Q: What surface does this minibinder cover on its target, a TonB C-terminal domain-containing protein from Betaproteobacteria?

The target sequence is: MLRAIGRQLDEEAAQRDATSTAEPPPNSLPLSLSTARRVRLWGRTDPNAELVAYAEAWARKIQLNTAVDTVRDIAARPHTPPMVTVSVRSDGSVESVTFVVSSGVPEVDEAIRRIVENQRPYPAFPPALARDVDVMEIRRTWYFDAAVRLH

The 92-residue starting binder is: MRRVRRRLERLLRRLFRLYRRAERAGGRERQRLERQIRETLLDISDTIYEPREYPVVRRVDRQWSSIFAAHLLGEISTEEARRRANRANRQL

Predicted structure:
């Protein structure tokens, strides 16, 4: 556990650990060290209606703006529906795209990354949500069957 | 469930009217119709899951997923997709 996290952090966070004797500039702080208020939204339900409302609007943007030709190209490739966590910051920027379960097809996984990248910018969190949450980890399974559907 | 099935019937009619119009359209009109098709597909997906999830809901959603993907890929005609989607809806 520590070594796996340390490897990821060692690539970026070895730089940060190497500078631990001096606080890095605010702009260079790693998000995972400076953002303490992370929430997980697995699927479409949560007791916090503010999280659900944001994540539904976020997912609907992706679903409505993914062109039929893109869906067709992905659907034509046999693959496992991937489970993907997209971590979104309170300003609407994307922190990371993580394949919890890969589609098993690199071209599909890369197409999903491009879909997420091409839909930027995403809305900032509403003020009530931003007060309590710095990063929302939105985890959905992606289906390509006439539109993209995120569940 | 009867309210959900009737709303799905209306959404399916809208979906297949949009498909037929898109088949005859090009350019910006086709792109606009394709967005309305995506909106309608998502409304169908949201509507079927409004009631508590029952085994029949999952079964119909899987059937529609297969039907809509086959239509998307050109494996079945619009009319065949319509017939199969409506048949699946009657299970609700």
């Amino acid at each position: 556990m520590l070594r796996a996290i340390g490897r990821q952090l060692d690539e970026e966070a070895a730089q940060r650990d190497a500078t631990s004797t001096a606080e890095p500039p605010p702009n260079s702080l790693p998000l995972s060290l400076s953002t303490a208020r992370r929430v997980r939204l697995w699927g479409r339900t949560d007791p916090n209606a503010e999280l659900v409302a944001y994540a539904e609007a976020w997912a609907r943007k992706i679903q409505l703006n993914t062109a039929v030709d893109t869906v067709r190209d992905i659907a034509a490739r046999p693959h496992t529906p991937p489970m993907v966590t997209v971590s979104v910051r309170s300003d609407g920027s994307v922190e990371s795209v993580t394949f919890v379960v890969s589609s098993g097809v690199p071209e599909v996984d890369e197409a999903i990354r491009r879909i997420v990248e091409n839909q930027r910018p995403y809305p900032a969190f509403p003020p009530a949500l931003a007060r309590d949450v710095d990063v929302m980890e939105i985890r959905r399974t992606w289906y390509f069957d006439a539109a993209v559907r995120l569940h | 469930m009867r309210r959900v099935r009737r709303r799905l019937e209306r959404l399916l009619r809208r979906l297949f009217r949009l498909y037929r119009r898109a088949e005859r359209a090009g350019g910006r009109e086709r792109q606009r119709l394709e967005r309305q098709i995506r909106e309608t597909l998502l409304d169908i997906s949201d509507t079927i899951y409004e009631p508590r999830e029952y085994p029949v809901v999952r079964r119909v959603d899987r059937q529609w997923s297969s039907i809509f993907a086959a239509h998307l890929l050109g494996e079945i005609s619009t009319e065949e997709a319509r017939r199969r989607a409506n048949r699946a809806n009657r299970q609700l």

A: It covers a largely helical stretch from target Arg60 to Ala76, including hydrophobic Leu64, along with the neighboring Asp145 to Arg149 segment and Arg44 in a loop. The binder meets this surface with helices 2 and 3. All structures here, and all verdicts on whether binding rises, falls or holds, are computed rather than measured. Each round is compared with the parent sequence, the best design up to that point.

Q: What does Leu42→Phe/Leu73→Arg do in the binder?

A: Predicted binding is much weaker. Phe42, on helix 2, keeps leucine's contacts with target Gln63 and Leu64 and adds Ala147, while Arg73, on helix 3, retains target Ala76 but loses Ala75. The binder shifts, and its Arg35 loses a hydrogen bond to target Asn65. Either substitution could be responsible.

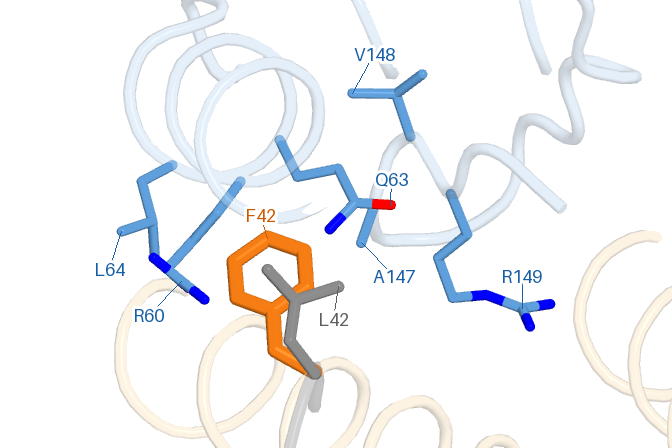
Leu42→Phe near target Gln63, Leu64 and Ala147, with the old side chain gray, the new one orange and target residues blue. The close-ups each come from a single predicted structure, whose polar contacts are dashed; the text follows the consensus of the predictions, so the two can differ.

Q: And Leu42→Gly/Asp61→Glu?

A: This is expected to reduce affinity sharply, and the binder cannot be placed reliably. Glycine removes the side chain that lies against target Gln63 and Leu64, and may destabilize the helix. Glutamate lengthens the acid that pairs with target Arg149.

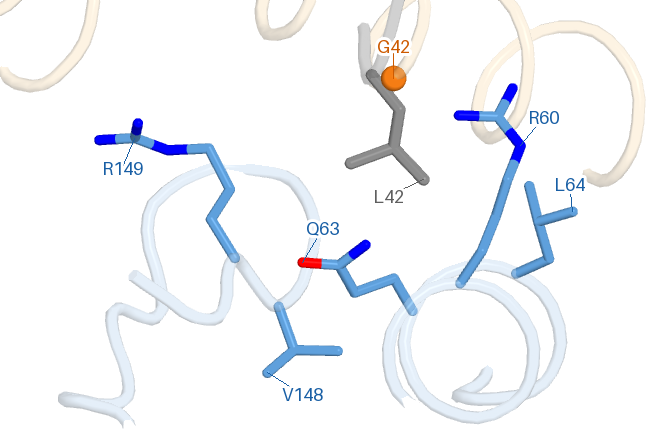
Leu42→Gly overlaid on the parent pose, near target Gln63 and Leu64.

Q: How does Glu39→Met/Asp46→Lys fare?

A: Predicted binding is essentially unchanged, so the parent sequence stays. On helix 2, Met39 rests against target Leu64 as glutamate does. Lys46 gives up aspartate's salt bridges to target Arg44 and Arg60, but binder Ser45 and Tyr49 gain hydrogen bonds to that same Arg44, which may compensate.

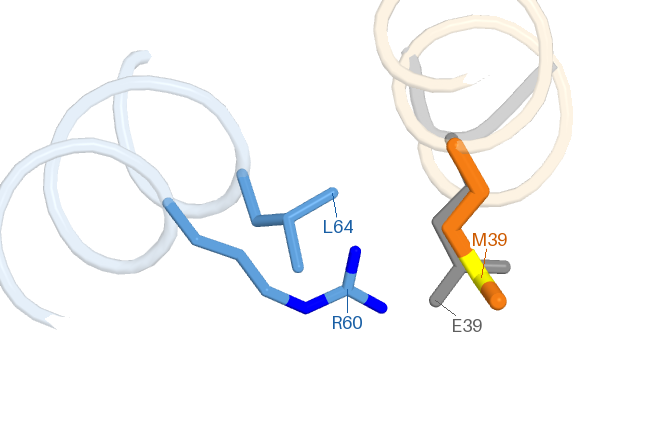
Glu39→Met beside target Arg60 and Leu64.

Q: What about Tyr19→Val/Leu42→His?

A: The pair is computed to be unfavorable. His42 only grazes target Gln63 and Leu64, suggesting that a polar ring covers them less well than leucine. On helix 1, Val19 loses tyrosine's marginal contact with target Ala146.

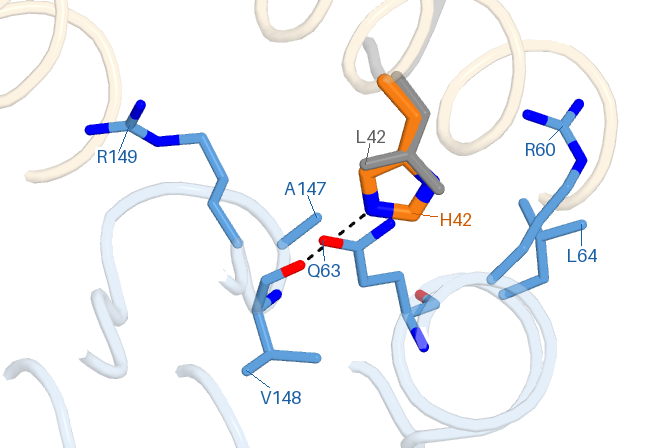
Leu42→His with target Arg60, Gln63 and Leu64.

Q: What happens with Leu42→Gln/Leu72→Trp?

A: Predicted binding is greatly reduced, with no dependable bound arrangement. In the parent sequence, Leu72 on helix 3 nestles against target Val71, Arg72 and Ala146. Tryptophan may be too bulky there, and glutamine brings a polar amide beside target Leu64, but their effects cannot be separated.

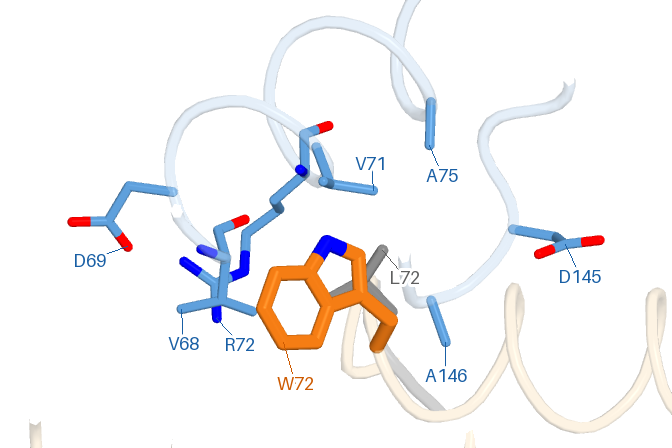
Leu72→Trp overlaid on the parent pose, near target Val71, Arg72 and Ala146.

Q: And Glu34→Ile/Ser45→Pro?

A: These are predicted to diminish binding severely, leaving the binder's position uncertain. In the parent sequence, Glu34 touches target Val68, and Ser45 brushes target Arg149 and His151. Proline lacks the backbone hydrogen that a helix uses for hydrogen bonding, so distortion of helix 2 is one plausible cause.

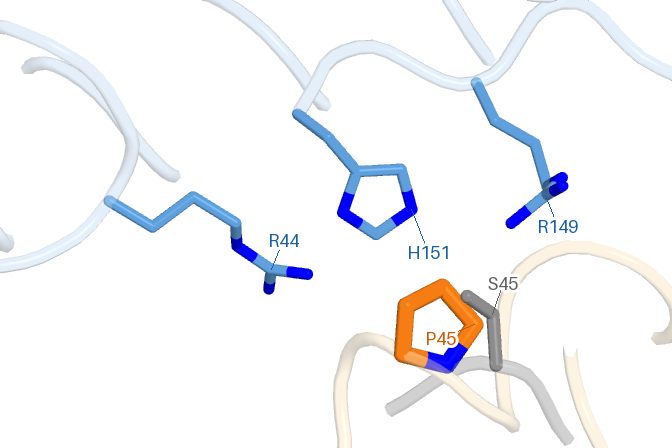
Ser45→Pro overlaid on the parent pose, near target Arg44, Arg149 and His151.

Q: What does Leu72→Tyr do alone?

A: Predicted binding is far weaker. Tyrosine keeps the contacts with target Val71, Arg72 and Ala146, and even hydrogen-bonds to the backbone of Val68. Yet the binder shifts, and its Glu34, Arg35 and Arg38 lose contacts with target Val68, Asn65 and Leu64, respectively. The larger ring seems to be accommodated at the expense of helix 2.

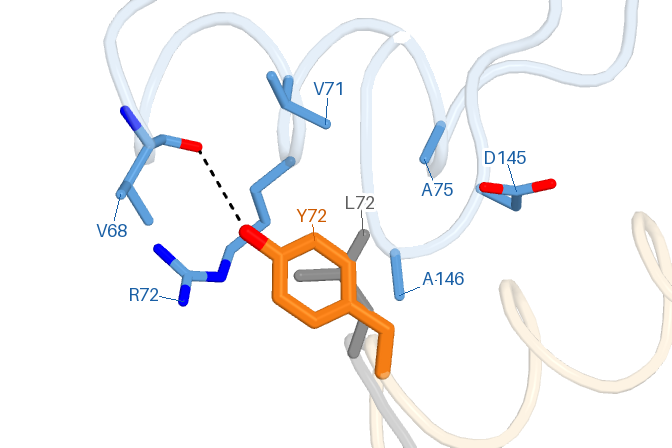
Leu72→Tyr among target Val68, Val71, Arg72 and Ala146.

Q: How about Leu42→Arg/Asp46→Glu?

A: This round is computed to be highly unfavorable, and no trustworthy complex emerges. Arg42 would replace a hydrophobic contact with a positive charge near target Arg60. The longer Glu46 might also fit the salt bridges to target Arg44 and Arg60 less well.

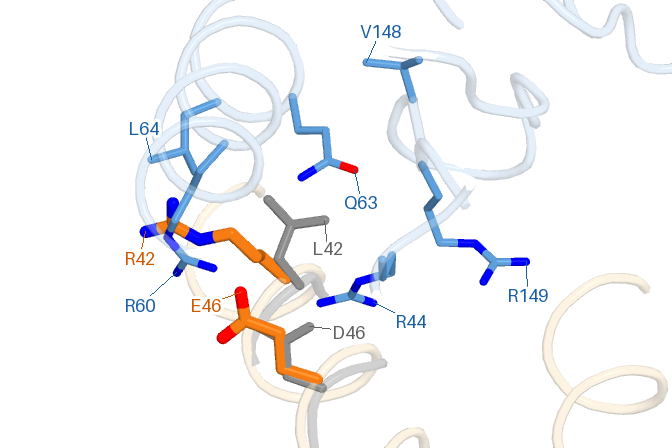
Leu42→Arg/Asp46→Glu overlaid on the parent pose, near target Arg44, Arg60 and Leu64.

Q: What comes of Leu41→Phe/Asp61→Leu?

A: It is expected to reduce affinity substantially. Phe41 touches target Ala146 just as leucine does, while Leu61, on helix 3, trades a salt bridge with target Arg149 for a glancing contact. Losing the charge pair is a likely cost, though the added bulk at binder position 41 may also matter.

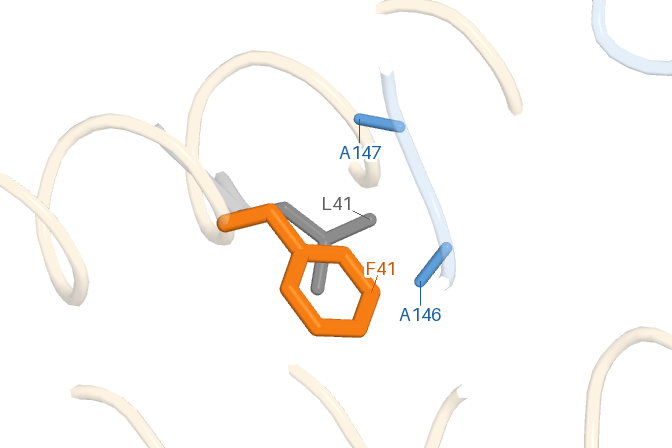
Leu41→Phe beside target Ala146 and Ala147.

Q: And Leu42→Met/Ile67→Thr?

A: Predicted binding is stronger, and this becomes the parent sequence. Met42 keeps target Gln63 and Leu64 and also reaches Arg60. Binder Ser45 gains a hydrogen bond to target Arg149, and binder Tyr49 settles against target Arg44. A flexible, unbranched hydrophobic chain may follow this surface especially well. Position 67, on helix 3, has no stable target contact before or after, but could contribute indirectly.

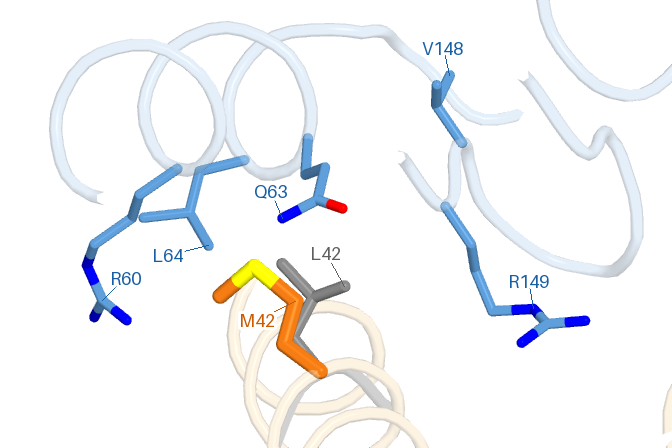
Leu42→Met with target Arg60, Gln63 and Leu64.

Q: What does Phe68→Asp do?

A: It is predicted to diminish binding drastically, with no reliable placement of the binder. In the parent sequence, this helix 3 ring lies against target Ala146. Aspartate removes that nonpolar cover and puts a negative charge near target Asp145, and both effects probably hurt.

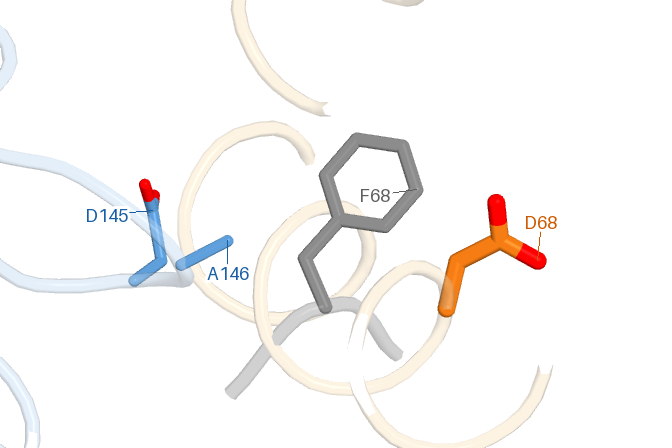
Phe68→Asp overlaid on the parent pose, near target Asp145 and Ala146.

Q: How does Tyr49→Met/Leu72→Ile turn out?

A: Predicted binding is reduced. Met49, on helix 2, keeps target His151 but loses Arg44, whose flat, charged group can suit an aromatic partner. Ile72 preserves leucine's contacts, including the backbone hydrogen bond to target Arg72. The visible loss is thus at position 49, although isoleucine's branching near the backbone could also suit helix 3 less well.

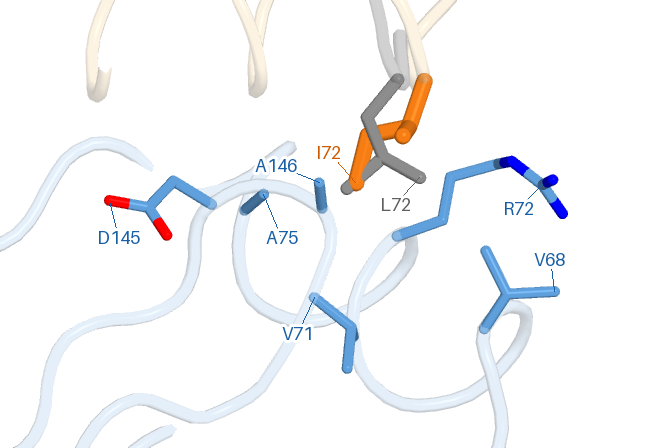
Leu72→Ile among target Val71, Arg72 and Ala146.

Q: What about Arg38→Tyr/Ser65→Tyr?

A: The combination is computed to be strongly unfavorable, and the bound geometry is unresolved. In the parent sequence, Arg38 on helix 2 lies along target Leu64 and hydrogen-bonds to its backbone, while Ser65 on helix 3 hydrogen-bonds to target Asp145. Bulky, rigid rings may be unable to reproduce one or both arrangements.

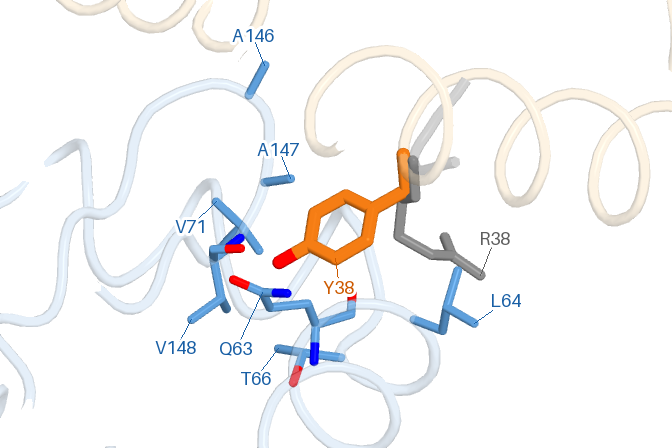
Arg38→Tyr overlaid on the parent pose, near target Leu64, Thr66 and Ala147.

Q: And Tyr49→Gln?

A: Predicted binding is about the same, and the parent sequence keeps tyrosine. Gln49 holds on to target Arg44 but not His151, which also loses its hydrogen bond with binder Ser45. Binder Ala69 gains a backbone hydrogen bond with target Asp145. An aromatic ring therefore seems dispensable at position 49.

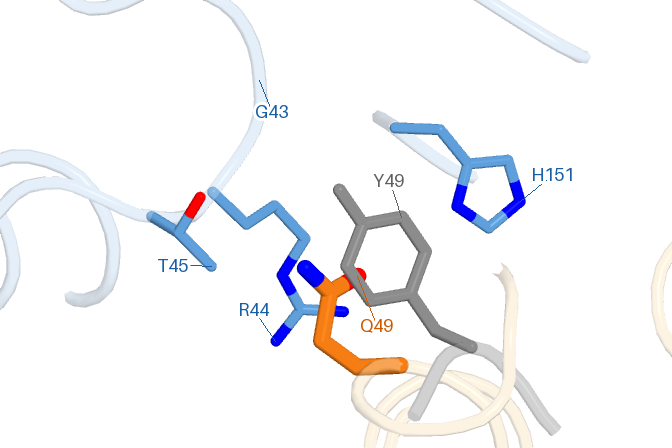
Tyr49→Gln near target Arg44, Thr45 and His151.

Q: What follows from Ile48→Ser/Pro51→Tyr?

A: The pair is expected to enhance affinity, and both substitutions are carried forward. Neither helix 2 position makes a lasting target contact before or after, so direct contacts do not explain the gain. Binder Ala69 gains the backbone hydrogen bond with target Asp145, but that also appears with Tyr49→Gln without a net benefit. Replacing proline might ease the end of the helix.

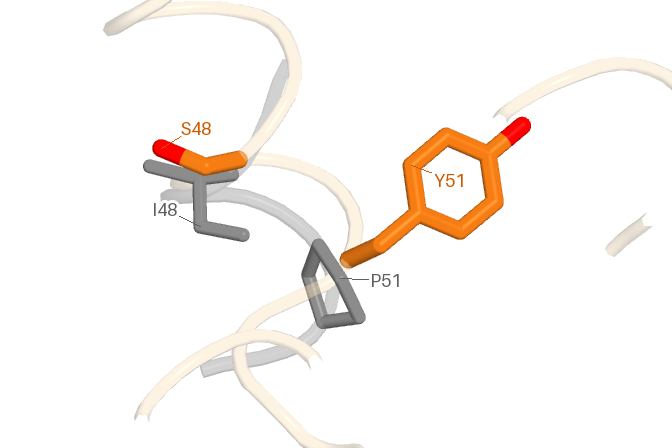
Ile48→Ser/Pro51→Tyr, with no target residue close enough to be drawn.

Q: How does Ser45→Leu/Leu72→Asp fare?

A: Predicted binding is much weaker, and no convincing bound position is found. Leucine cannot make the side-chain hydrogen bonds that binder Ser45 forms with target Arg149 and His151. Asp72 would put a charge where the binder's leucine covers nonpolar target Val71 and Ala146, probably a costly exchange even with the target's own Arg72 nearby. This round does not separate the two effects.

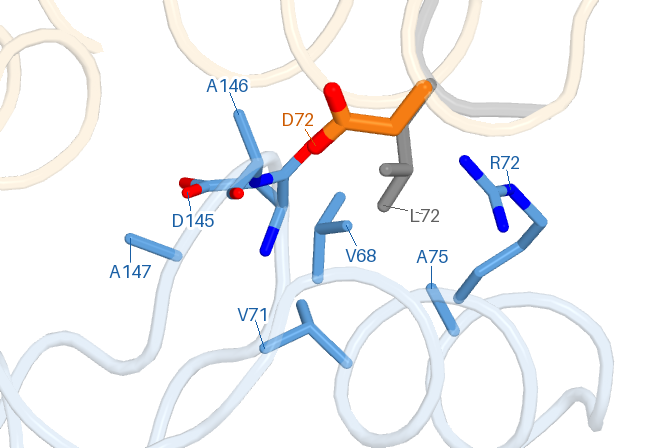
Leu72→Asp overlaid on the parent pose, near target Val71, Arg72 and Ala146.

Q: What does Ser45→Trp do?

A: It is predicted to boost binding and joins the parent sequence. Serine's hydrogen bonds to target Arg149 and His151 give way to a broad ring lying across target Ala147, Val148 and Arg149. Binder Arg38 also reaches target Ala147 and binder Tyr49 hydrogen-bonds to target Thr45, though binder Leu72 loses target Ala146. The added surface coverage appears to outweigh the losses.

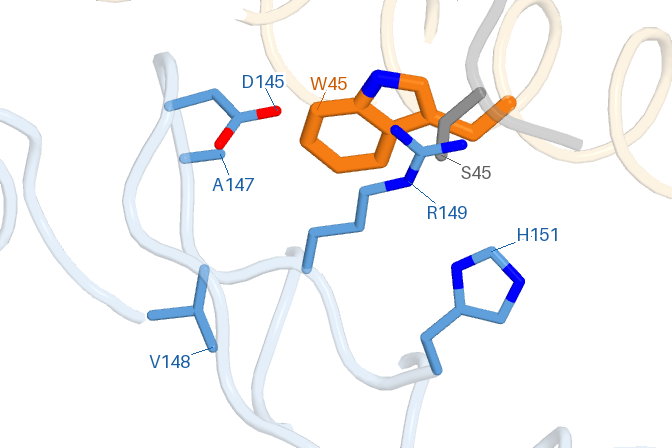
Ser45→Trp with target Ala147, Val148, Arg149 and His151.

Q: Which design comes out best overall?

A: The one carrying Leu42→Met/Ser45→Trp/Ile48→Ser/Pro51→Tyr/Ile67→Thr. Its predicted binding is far stronger than that of the starting binder, and its interface is modelled with confidence.

Its sequence is: MRRVRRRLERLLRRLFRLYRRAERAGGRERQRLERQIRETLMDIWDTSYEYREYPVVRRVDRQWSSTFAAHLLGEISTEEARRRANRANRQL

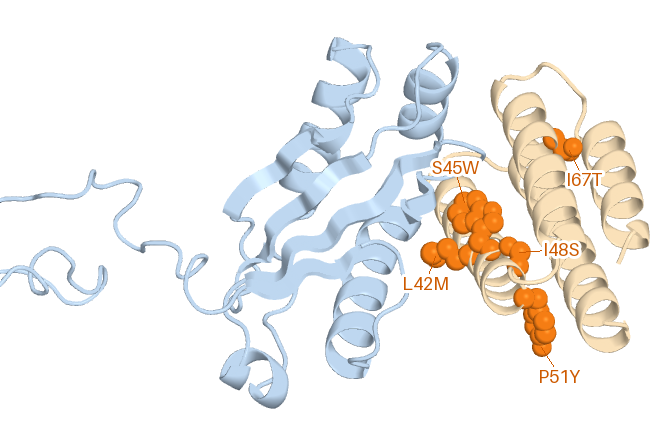
The whole final complex, with the target pale blue, the binder pale orange and the side chains that differ from the start as orange spheres.

Q: What does this target want from a binder?

A: On binder helix 2, the predictions favor a flexible hydrophobic chain at position 42, with methionine spanning target Arg60, Gln63 and Leu64, and a large aromatic at 45, with tryptophan covering target Ala147 to Arg149. Beside them, binder Arg35 and Arg38 hydrogen-bond to target Asn65 and the Leu64 backbone. Binder position 49 accepts tyrosine or glutamine, both of which reach target Arg44.

On helix 3, they favor keeping leucine at 72 against target Val71 and Arg72, and nonpolar phenylalanine at 68. They also support aspartate at 61 for target Arg149, a small hydrogen-bonding residue at 65 for target Asp145, and leucine at 73 for target Ala75 and Ala76, though that evidence comes from paired substitutions.

The clearest things to avoid in the binder are tyrosine at 72 and aspartate at 68, each computed to be highly unfavorable alone. Paired rounds also argue against glycine, rings or polar side chains at 42, tryptophan or aspartate at 72, and proline at 45.